How does a protein grip a surface that mixes acids, bases, polar amides and aromatic rings? Charges need partners, polar groups need hydrogen bonds to replace the water they lose, and rings need something to lie against. That is the problem posed by this patch of strands and loops on a DUF4377 domain-containing protein from Flavobacteriaceae. The binder is a nanobody, numbered sequentially along its chain. All structures and outcomes here come from computation, not from experiment.

Target: MKNAILLLLAALIFSCSATDESITSEEVDLAVDHYKTTSAYNGTAFVIYENGSLGDENARVYGQIDNFNFEPGYTYSLRATKTTTENAGTNTKTIRYKATSMDSRQAVRPDAEFRIPMIKFINGRGMATFIRRQADSTFILGNEIPFKCNYFCPDLDRAIEQKNEVTGIFKHGPDGSYLLMSLLD

Starting nanobody: EVQLVESGGGLVQPGGSLRLSCTTSTSISGFDVLGWYRQAPGKQRELVASISFYGVTKYADSMKGRFTISRDNARNTVFLEMNNLTTEDTAVYYCNARPEGPNGGYEVYWGQGTQVTVSS

Predicted starting complex, target first:
């Protein structure tokens, strides 16, 4: 009698209400690329690969990492807590990373090139620009990272004015800045 | 609202070829990754091929060399060319699009699917 009542109460408790929100946490290994890219949500974002997927451009995610001291020009291996919040009622998903340790870092070649979209279409928002001129030879990326526009400064002005999609090929410059090496499309 | 519309499915004999198309209602340059998935009866949905914003392709191991994914930004279309089809390729093929989401997440959009049937 008492054990049967306790089992029924436990079953009722487990089958009680469900929430629209699901929060999970797990430990993951992250590889973080040596540069930051543009982000529709934060201006800039880290380029992140989970669990040994470094270099797989189809597996990368763009995001923020709490408790992480980033230096441009290094790839990083981190241990991190990944917290995923899903809300079925709003059909939304949020992922947060918090670094728990840095396992290693490796400098890239000084001439390593990387691609960053500077003007791109954002679903729900339209064509958006992530660059702004600061001076005769410099722009700022995502309100954070200055870059020298070199011979492309007029092309960037025109692309902003006309809302043309543009992606740049960059390399690392001094003091965490970038150097624009060429334009795509 | 983003919409993905697949076409090009149908009945084909073993060894045959098909080209699938997926047209998006918005610019495909607004997605970080576009791809094709398939689901055979009684099986889970699986990745076939994907293509990044920059045009970098990825294929499931069993499709490599037989299938080709490509994109045409001007037409807002992603393609899957399928060659040397076998009965094991019979499935519903789904277009998939992933834009950037908040804080390292993403949103996923699916098409309605197009049936591919490989039968003699």
């Amino acid at each position: 009698m008492k054990n049967a009542i306790l089992l029924l109460l436990a079953a009722l408790i487990f089958s009680c209400s469900a929430t629209d929100e699901s929060i999970t946490s797990e430990e993951v290994d992250l590889a973080v690329d040596h540069y930051k890219t543009t982000s529709a949500y934060n201006g800039t974002a880290f380029v992140i690969y989970e669990n040994g997927s470094l270099g797989d451009e189809n597996a990368r995610v763009y995001g923020q990492i709490d408790n992480f001291n980033f230096e441009p020009g290094y790839t990083y291996s981190l241990r991190a807590t990944k917290t995923t919040t899903e809300n079925a009622g709003t059909n939304t998903k949020t992922i947060r990373y918090k670094a728990t340790s840095m396992d290693s870092r490796q400098a890239v070649r000084p001439d390593a090139e990387f691609r960053i979209p500077m003007i791109k279409f954002i679903n729900g928002r339209g064509m958006a620009t992530f660059i702004r001129r600061q001076a005769d030879s410099t722009f700022i990326l995502g309100n954070e990272i200055p870059f020298k526009c070199n011979y492309f400064c007029p092309d960037l002005d025109r692309a902003i004015e006309q809302k043309n999609e543009v992606t740049g090929i960059f390399k690392h410059g001094p003091d965490g800045s970038y150097l624009l090496m060429s334009l795509l499309d | 609202e983003v919409q993905l519309v697949e076409s090009g499915g149908g009945l084909v004999q073993p060894g045959g070829s098909l080209r699938l198309s997926c047209t998006t209602s918005t610019s495909i340059s607004g997605f970080d990754v576009l791809g094709w998935y398939r689901q055979a009866p009684g099986k889970q949905r699986e990745l076939v091929a994907s293509i990044s914003f920059y045009g970098v392709t990825k294929y499931a191991d069993s499709m490599k060399g037989r299938f080709t994914i490509s994109r045409d930004n001007a037409r807002n279309t992603v393609f899957l060319e399928m060659n040397n089809l076998t009965t094991e390729d019979t499935a519903v093929y789904y277009c998939n699009a992933r834009p950037e989401g908040p804080n390292g997440g993403y949103e996923v959009y699916w098409g309605q699917g197009t049936q591919v049937t490989v039968s003699s």

At the outset, the binder's CDR1 loop lies along target F121 and N123, CDR2 meets target D56, E57 and N58, and CDR3 reaches target S39 to Y41. Every mutation is in the binder, and each trial is compared with the parent sequence, the best design up to that point.

Problem: What do G30S in CDR1 and V108F in CDR3 do together?

Solution: They give a predicted gain and enter the parent sequence. Binder S30 trades glycine's backbone hydrogen bond to target N123 for packing against F121, while F108 grazes target N91. Binder Y106 also settles against target K93, and F31 leaves N123. The added packing may help, but neither mutation can be credited alone.

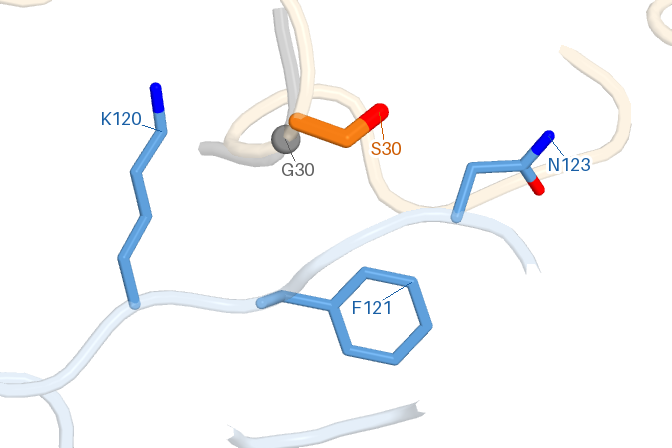
G30S beside target K120, F121 and N123, with the old side chain in gray, the new one in orange and the target in blue. In every panel, a dashed line is a polar contact in that particular model; some don't hold up in repeat predictions, and the text doesn't count them.

Problem: How does the design respond to Y109A, at the end of CDR3?

Solution: The predicted loss is large, and no reliable binding pose emerges. Binder Y109 has no lasting contact with the target, so contacts don't explain this. Its ring may support the loop from within the nanobody.

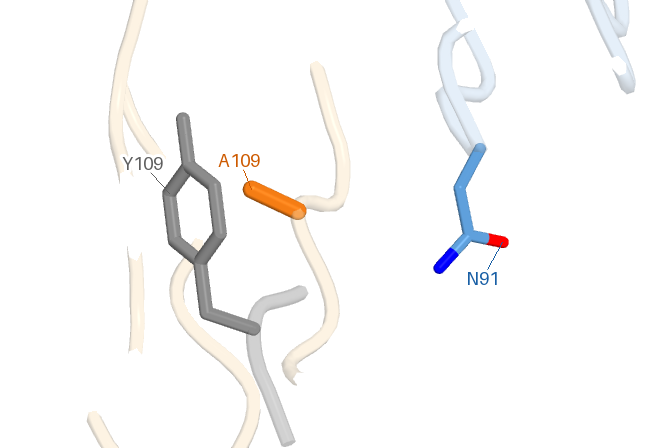
Y109A, shown with target N91.

Problem: What comes of pairing F53R in CDR2 with E100L in CDR3?

Solution: A large predicted loss, with the complex left uncertain. In the parent, binder F53 rests on target P117 and K120, and E100 hydrogen-bonds to target S39 and the A40 backbone. Arginine would bring positive charge near a lysine, and leucine's side chain cannot hydrogen-bond. Either could be responsible.

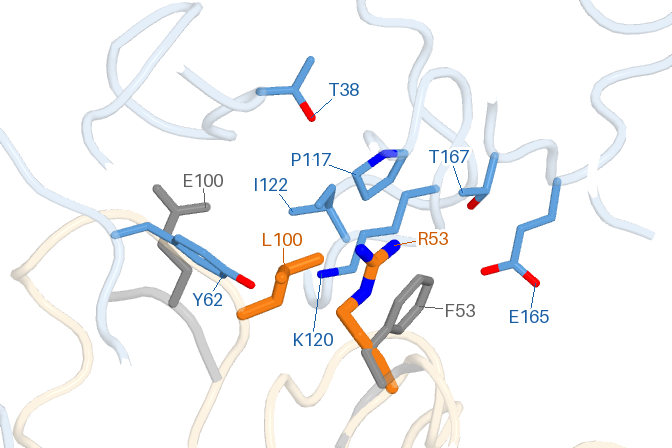
F53R and E100L laid onto the parent's pose, with target Y62, P117 and K120.

Problem: How does Y54Q in CDR2 fare alongside R98D in CDR3?

Solution: The pair brings a large predicted loss and no dependable pose. Binder Y54 lies against target E57, R115 and P117 and hydrogen-bonds to the R115 backbone, while R98 bonds to the target's R60 backbone. Glutamine lacks the broad ring, and aspartate cannot donate arginine's hydrogen bond, so both are plausible causes.

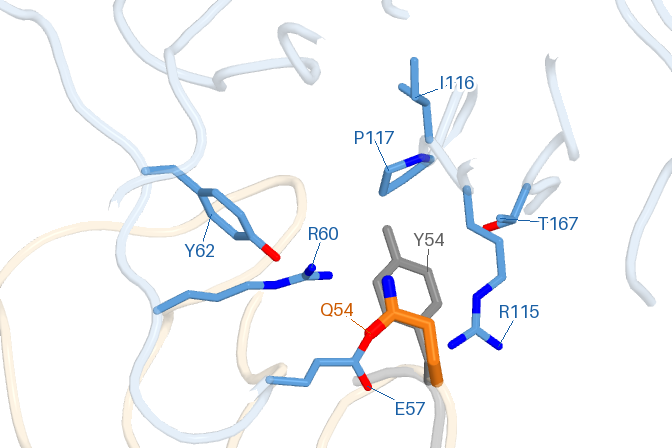
Y54Q laid onto the parent's pose, among target E57, R115 and P117.

Problem: What happens with T57R in CDR2 plus G104Y and G105S in CDR3?

Solution: Predicted binding falls sharply, and the binder cannot be placed with confidence. The original residues only brush the target: T57 at N58, and both glycines around Y62 and I95. Larger side chains may crowd the interface or restrict the loop's bend.

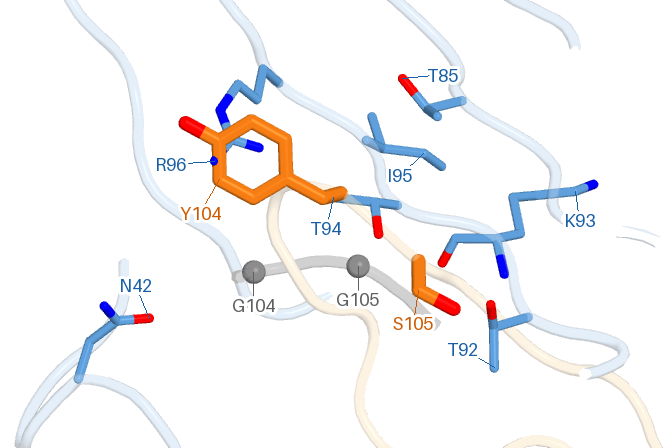
G104Y and G105S laid onto the parent's pose, near target N42, K93 and I95.

Problem: And if D32G in CDR1 accompanies G104E and G105N?

Solution: This too is a large predicted loss without a trustworthy pose. Binder D32 packs against target Y62 and forms a salt bridge with K120, both beyond glycine's reach. The two CDR3 glycines are replaced as well, so the cause stays open.

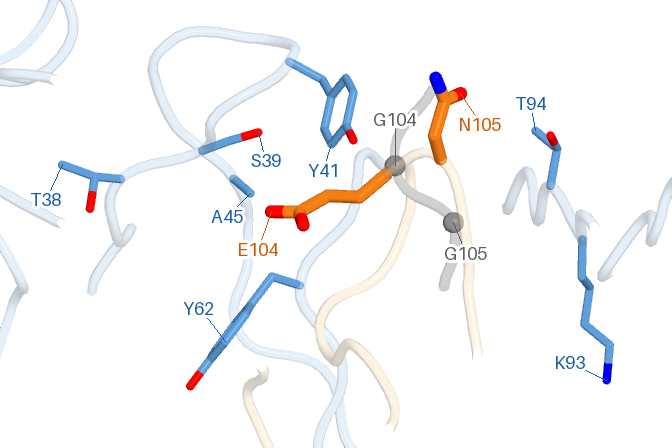
G104E and G105N laid onto the parent's pose, near target Y41, Y62 and K93.

Problem: What does D32T do by itself?

Solution: It produces a large predicted loss. Threonine still meets target Y62 but cannot form the salt bridge with K120. Binder K58 also stops packing against target D56, and binder Y106 against target K93. Aspartate's charge or shape probably helps seat the binder in this parent.

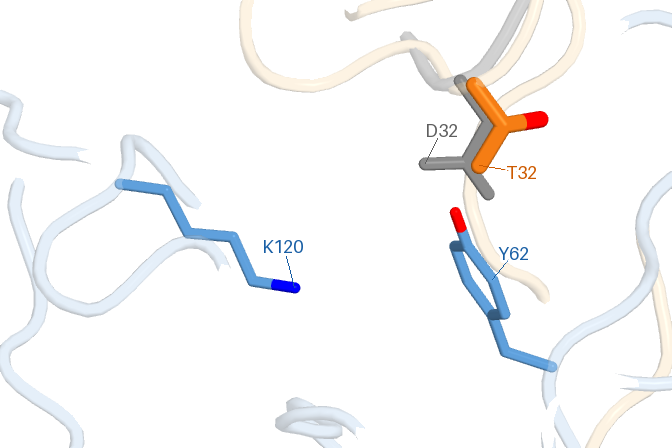
D32T next to target Y62 and K120.

Problem: What is the effect of G101S with Y106K, both in CDR3?

Solution: The result is a steep predicted loss and an unresolved pose. Binder G101 only skims target Y41, but Y106 nestles against target V61, K93 and I95, with a backbone hydrogen bond to K93. Lysine would swap that ring for a like charge beside K93, a likely problem, though G101S may contribute.

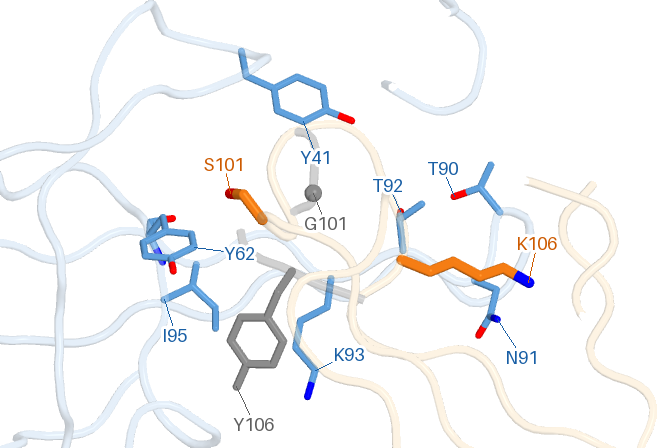
G101S and Y106K laid onto the parent's pose, with target Y41, K93 and I95.

Problem: Where does V56A in CDR2 take the design?

Solution: To a predicted gain, and the mutation joins the parent sequence. Like valine, alanine packs against target E57 and hydrogen-bonds through its backbone to N58. Elsewhere, packing lapses between binder K58 and target D56, and between binder E107 and target T92. The contacts don't account for the gain, but valine's extra bulk appears unnecessary.

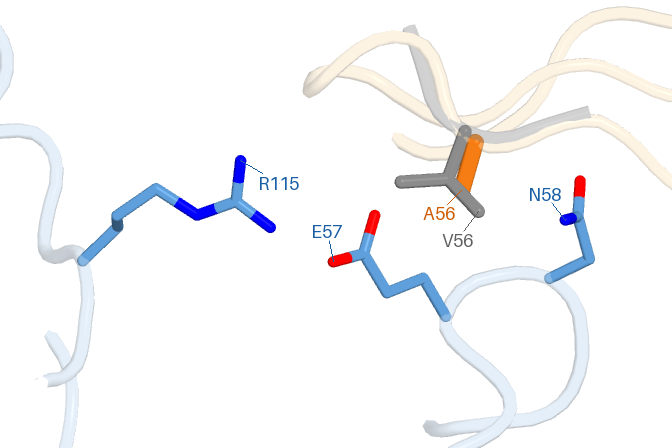
V56A beside target E57, N58 and R115.

Problem: What follows from combining S30F, E100L and N103Y?

Solution: A large predicted loss follows, with no convincing pose. Binder S30 sits against target F121, and N103 lightly touches the area around target Y62 and I95, so aromatic rings may not fit. Leucine again removes the side chain that bonds to target S39 and A40, though its share is unknown.

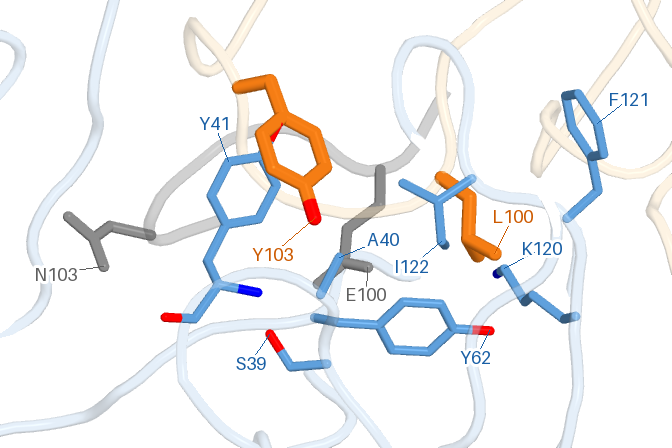
E100L and N103Y laid onto the parent's pose, with target S39, A40, Y41 and Y62.

Problem: How do G104N and E107D behave together in CDR3?

Solution: They register a predicted loss. Binder N104 gives up glycine's backbone hydrogen bond to target Y62, instead packing against G63 and I95 and bonding to the Q64 and I95 backbones. Binder D107 grazes target K93, and N103 gains contacts with target T94 and I95. These additions may not repay the cost of rearranging the loop.

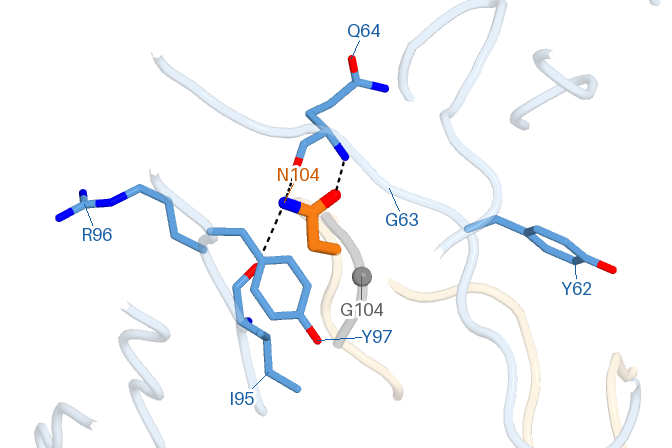
G104N among target Y62, G63, Q64 and I95.

Problem: What does I51N change in CDR2?

Solution: It causes a large predicted loss. The backbone hydrogen bond to target N58 survives, and binder Y54 even gains packing on target P117, so the interface offers no explanation. This isoleucine usually points into a nanobody's core, where a polar amide could unsettle the loop.

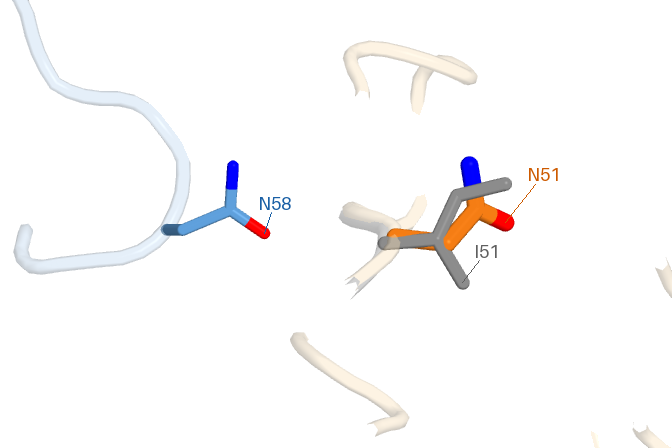
I51N, shown with target N58.

Problem: How does the trio S29A, F53R and Y106D fare?

Solution: Predicted binding drops steeply, leaving no credible pose. Alanine cannot keep binder S29's hydrogen bond to target E165, and charged groups replace the rings resting on target P117 and I95. Both lysine and aspartate at binder position 106 have now appeared in losses, hinting that the ring matters, although neither is tested alone.

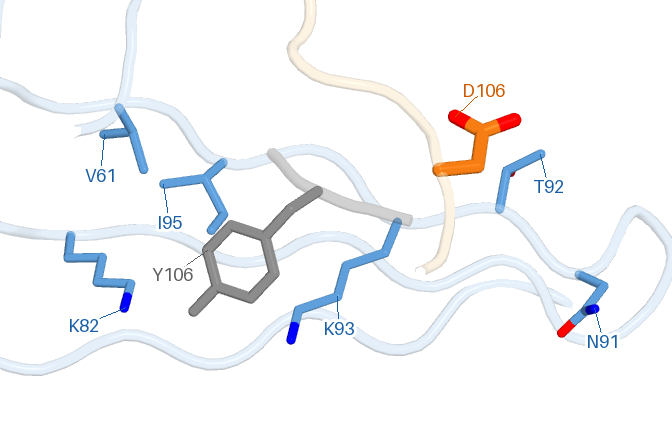
Y106D laid onto the parent's pose, near target V61, K93 and I95.

Problem: What does G104N do on its own?

Solution: Alone, it gives a large predicted loss. Asparagine hydrogen-bonds to target N42 and packs against Q64, but the backbone bond to Y62 disappears. So do the bonds from binder Y54 to the target's R115 backbone and from binder E100's backbone to target Y41. In this parent, the exchange appears unfavorable.

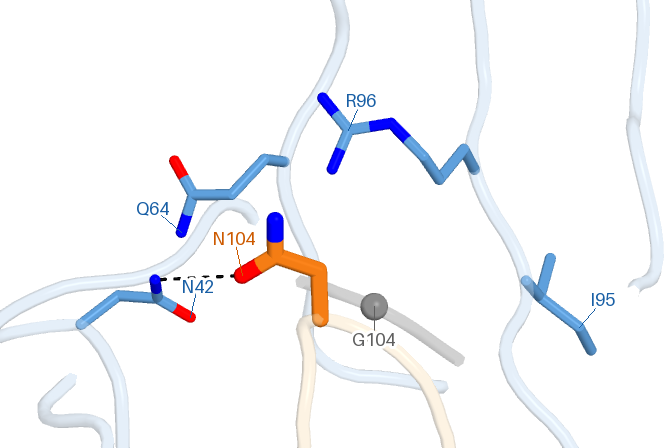
G104N with the old binder laid onto the new pose, near target N42, Q64 and I95.

Problem: What if G104N comes with S29R in CDR1 and P99M in CDR3?

Solution: The three deliver a predicted gain, and all enter the parent sequence. Binder R29 turns serine's hydrogen bond with target E165 into a salt bridge, and the R29 and S30 backbones bond to target K120. Binder M99 packs against target N123, where proline had no steady contact, and T26 packs there too. Binder N104 again meets target N42 and Q64, while D32 loses its salt bridge to K120. Since G104N alone is unfavorable, the gain presumably depends on S29R, P99M or both.

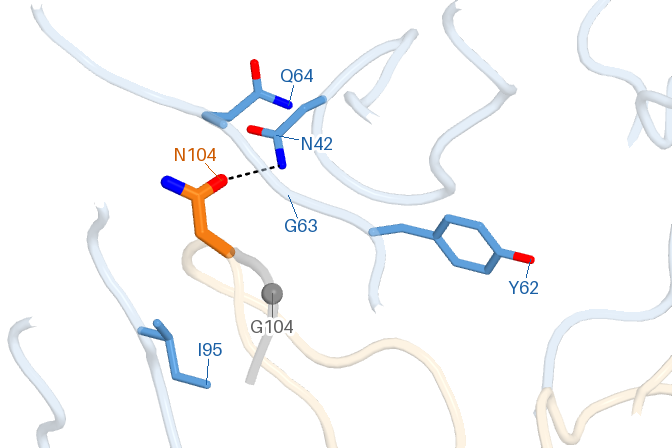
G104N with target N42, Y62 and Q64.

Problem: What results from R29N and S30E in CDR1, with I51L in CDR2?

Solution: The outcome is a large predicted loss. Binder N29 keeps only a neutral hydrogen bond and packing with target E165. Binder E30 engages target F121 and N123, but both backbone bonds to K120 vanish, and binder T26 lets go of N123. Binder L51 keeps its backbone bond to target N58. The CDR1 changes look the likelier cause, though I51L cannot be excluded.

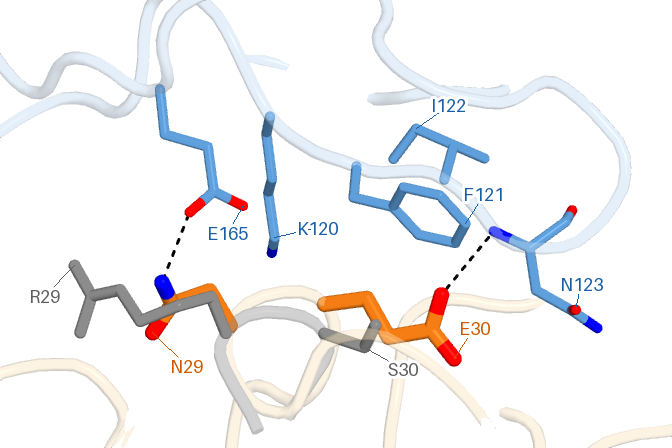
R29N and S30E near target K120, F121, N123 and E165.

Problem: How does CDR2 respond to S50D, Y54D and T57S?

Solution: With a large predicted loss and a shifted pose. Binder D54 forms a salt bridge with target R115, but D50 abandons serine's hydrogen bond to target N58 and lies near the like-charged E57. Binder S57 has no steady contact, and CDR1 loses bonds to target K120 and N123. Repulsion and the missing ring may outweigh the new charge pair.

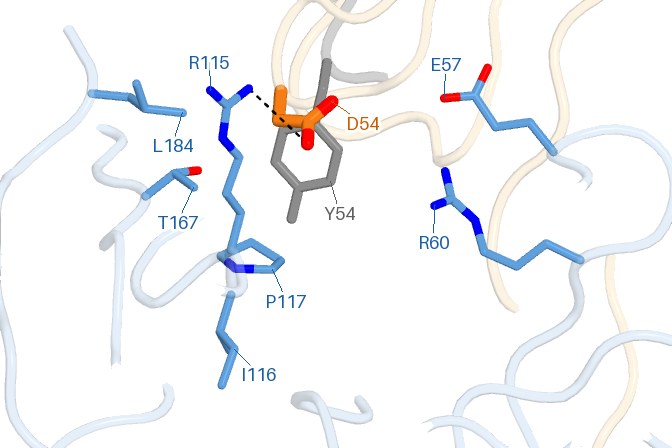
Y54D among target E57, R115 and P117.

Problem: What does S30I do in CDR1?

Solution: It leads to a large predicted loss. Isoleucine packs against target F121 and N123, and binder N104 gains target G63. As in the S30E variant, however, both backbone bonds to target K120 go, along with binder T26's hold on N123. Larger side chains here seem to displace the loop.

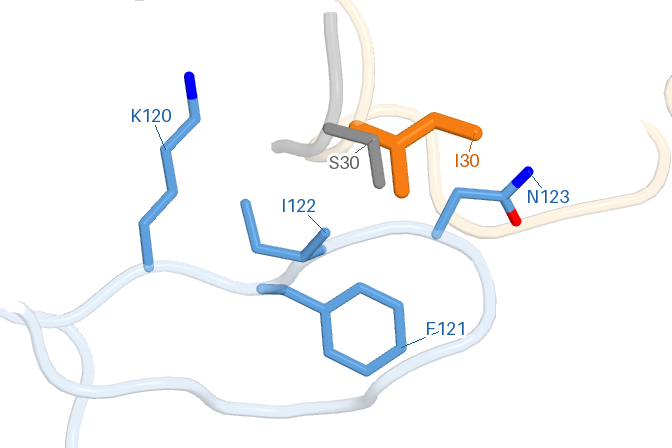
S30I beside target K120, F121 and N123.

The best design overall carries S29R, G30S, V56A, P99M, G104N and V108F. It shows a large predicted gain over the start, with a confidently modelled interface.

Final nanobody: EVQLVESGGGLVQPGGSLRLSCTTSTSIRSFDVLGWYRQAPGKQRELVASISFYGATKYADSMKGRFTISRDNARNTVFLEMNNLTTEDTAVYYCNARMEGPNNGYEFYWGQGTQVTVSS

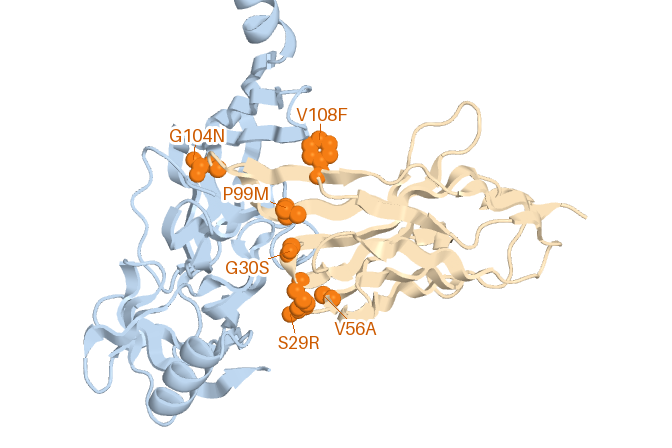
The final complex, with the target in pale blue, the binder in pale orange and the mutated side chains as orange spheres.

So what does this target want? In CDR1, the predictions favor arginine at binder position 29 facing target E165, and a small serine at 30 that leaves T26 against target N123. Aspartate is preferred to threonine at 32, beside target Y62, although its salt bridge is absent from the final model.

In CDR2, they favor S50 and S52 bonding to target N58 and E57, isoleucine at 51, a small alanine at 56, and K58 paired with target D56. The best design keeps aromatic rings at 53 and 54, against target K120 and R115.

In CDR3, they favor R98 and E100 as hydrogen-bonding partners for the target's R60 backbone and S39, Y106 against target K93 and I95, and the supporting Y109. M99 and N104 have support only as a set with R29, and F108 only together with S30.

The predictions argue against bulk at binder position 30, a polar residue at 51, and replacing G104 in isolation. With less certainty, since those mutations come in groups, they also disfavor an acid near target E57 and trading the interface rings for charges.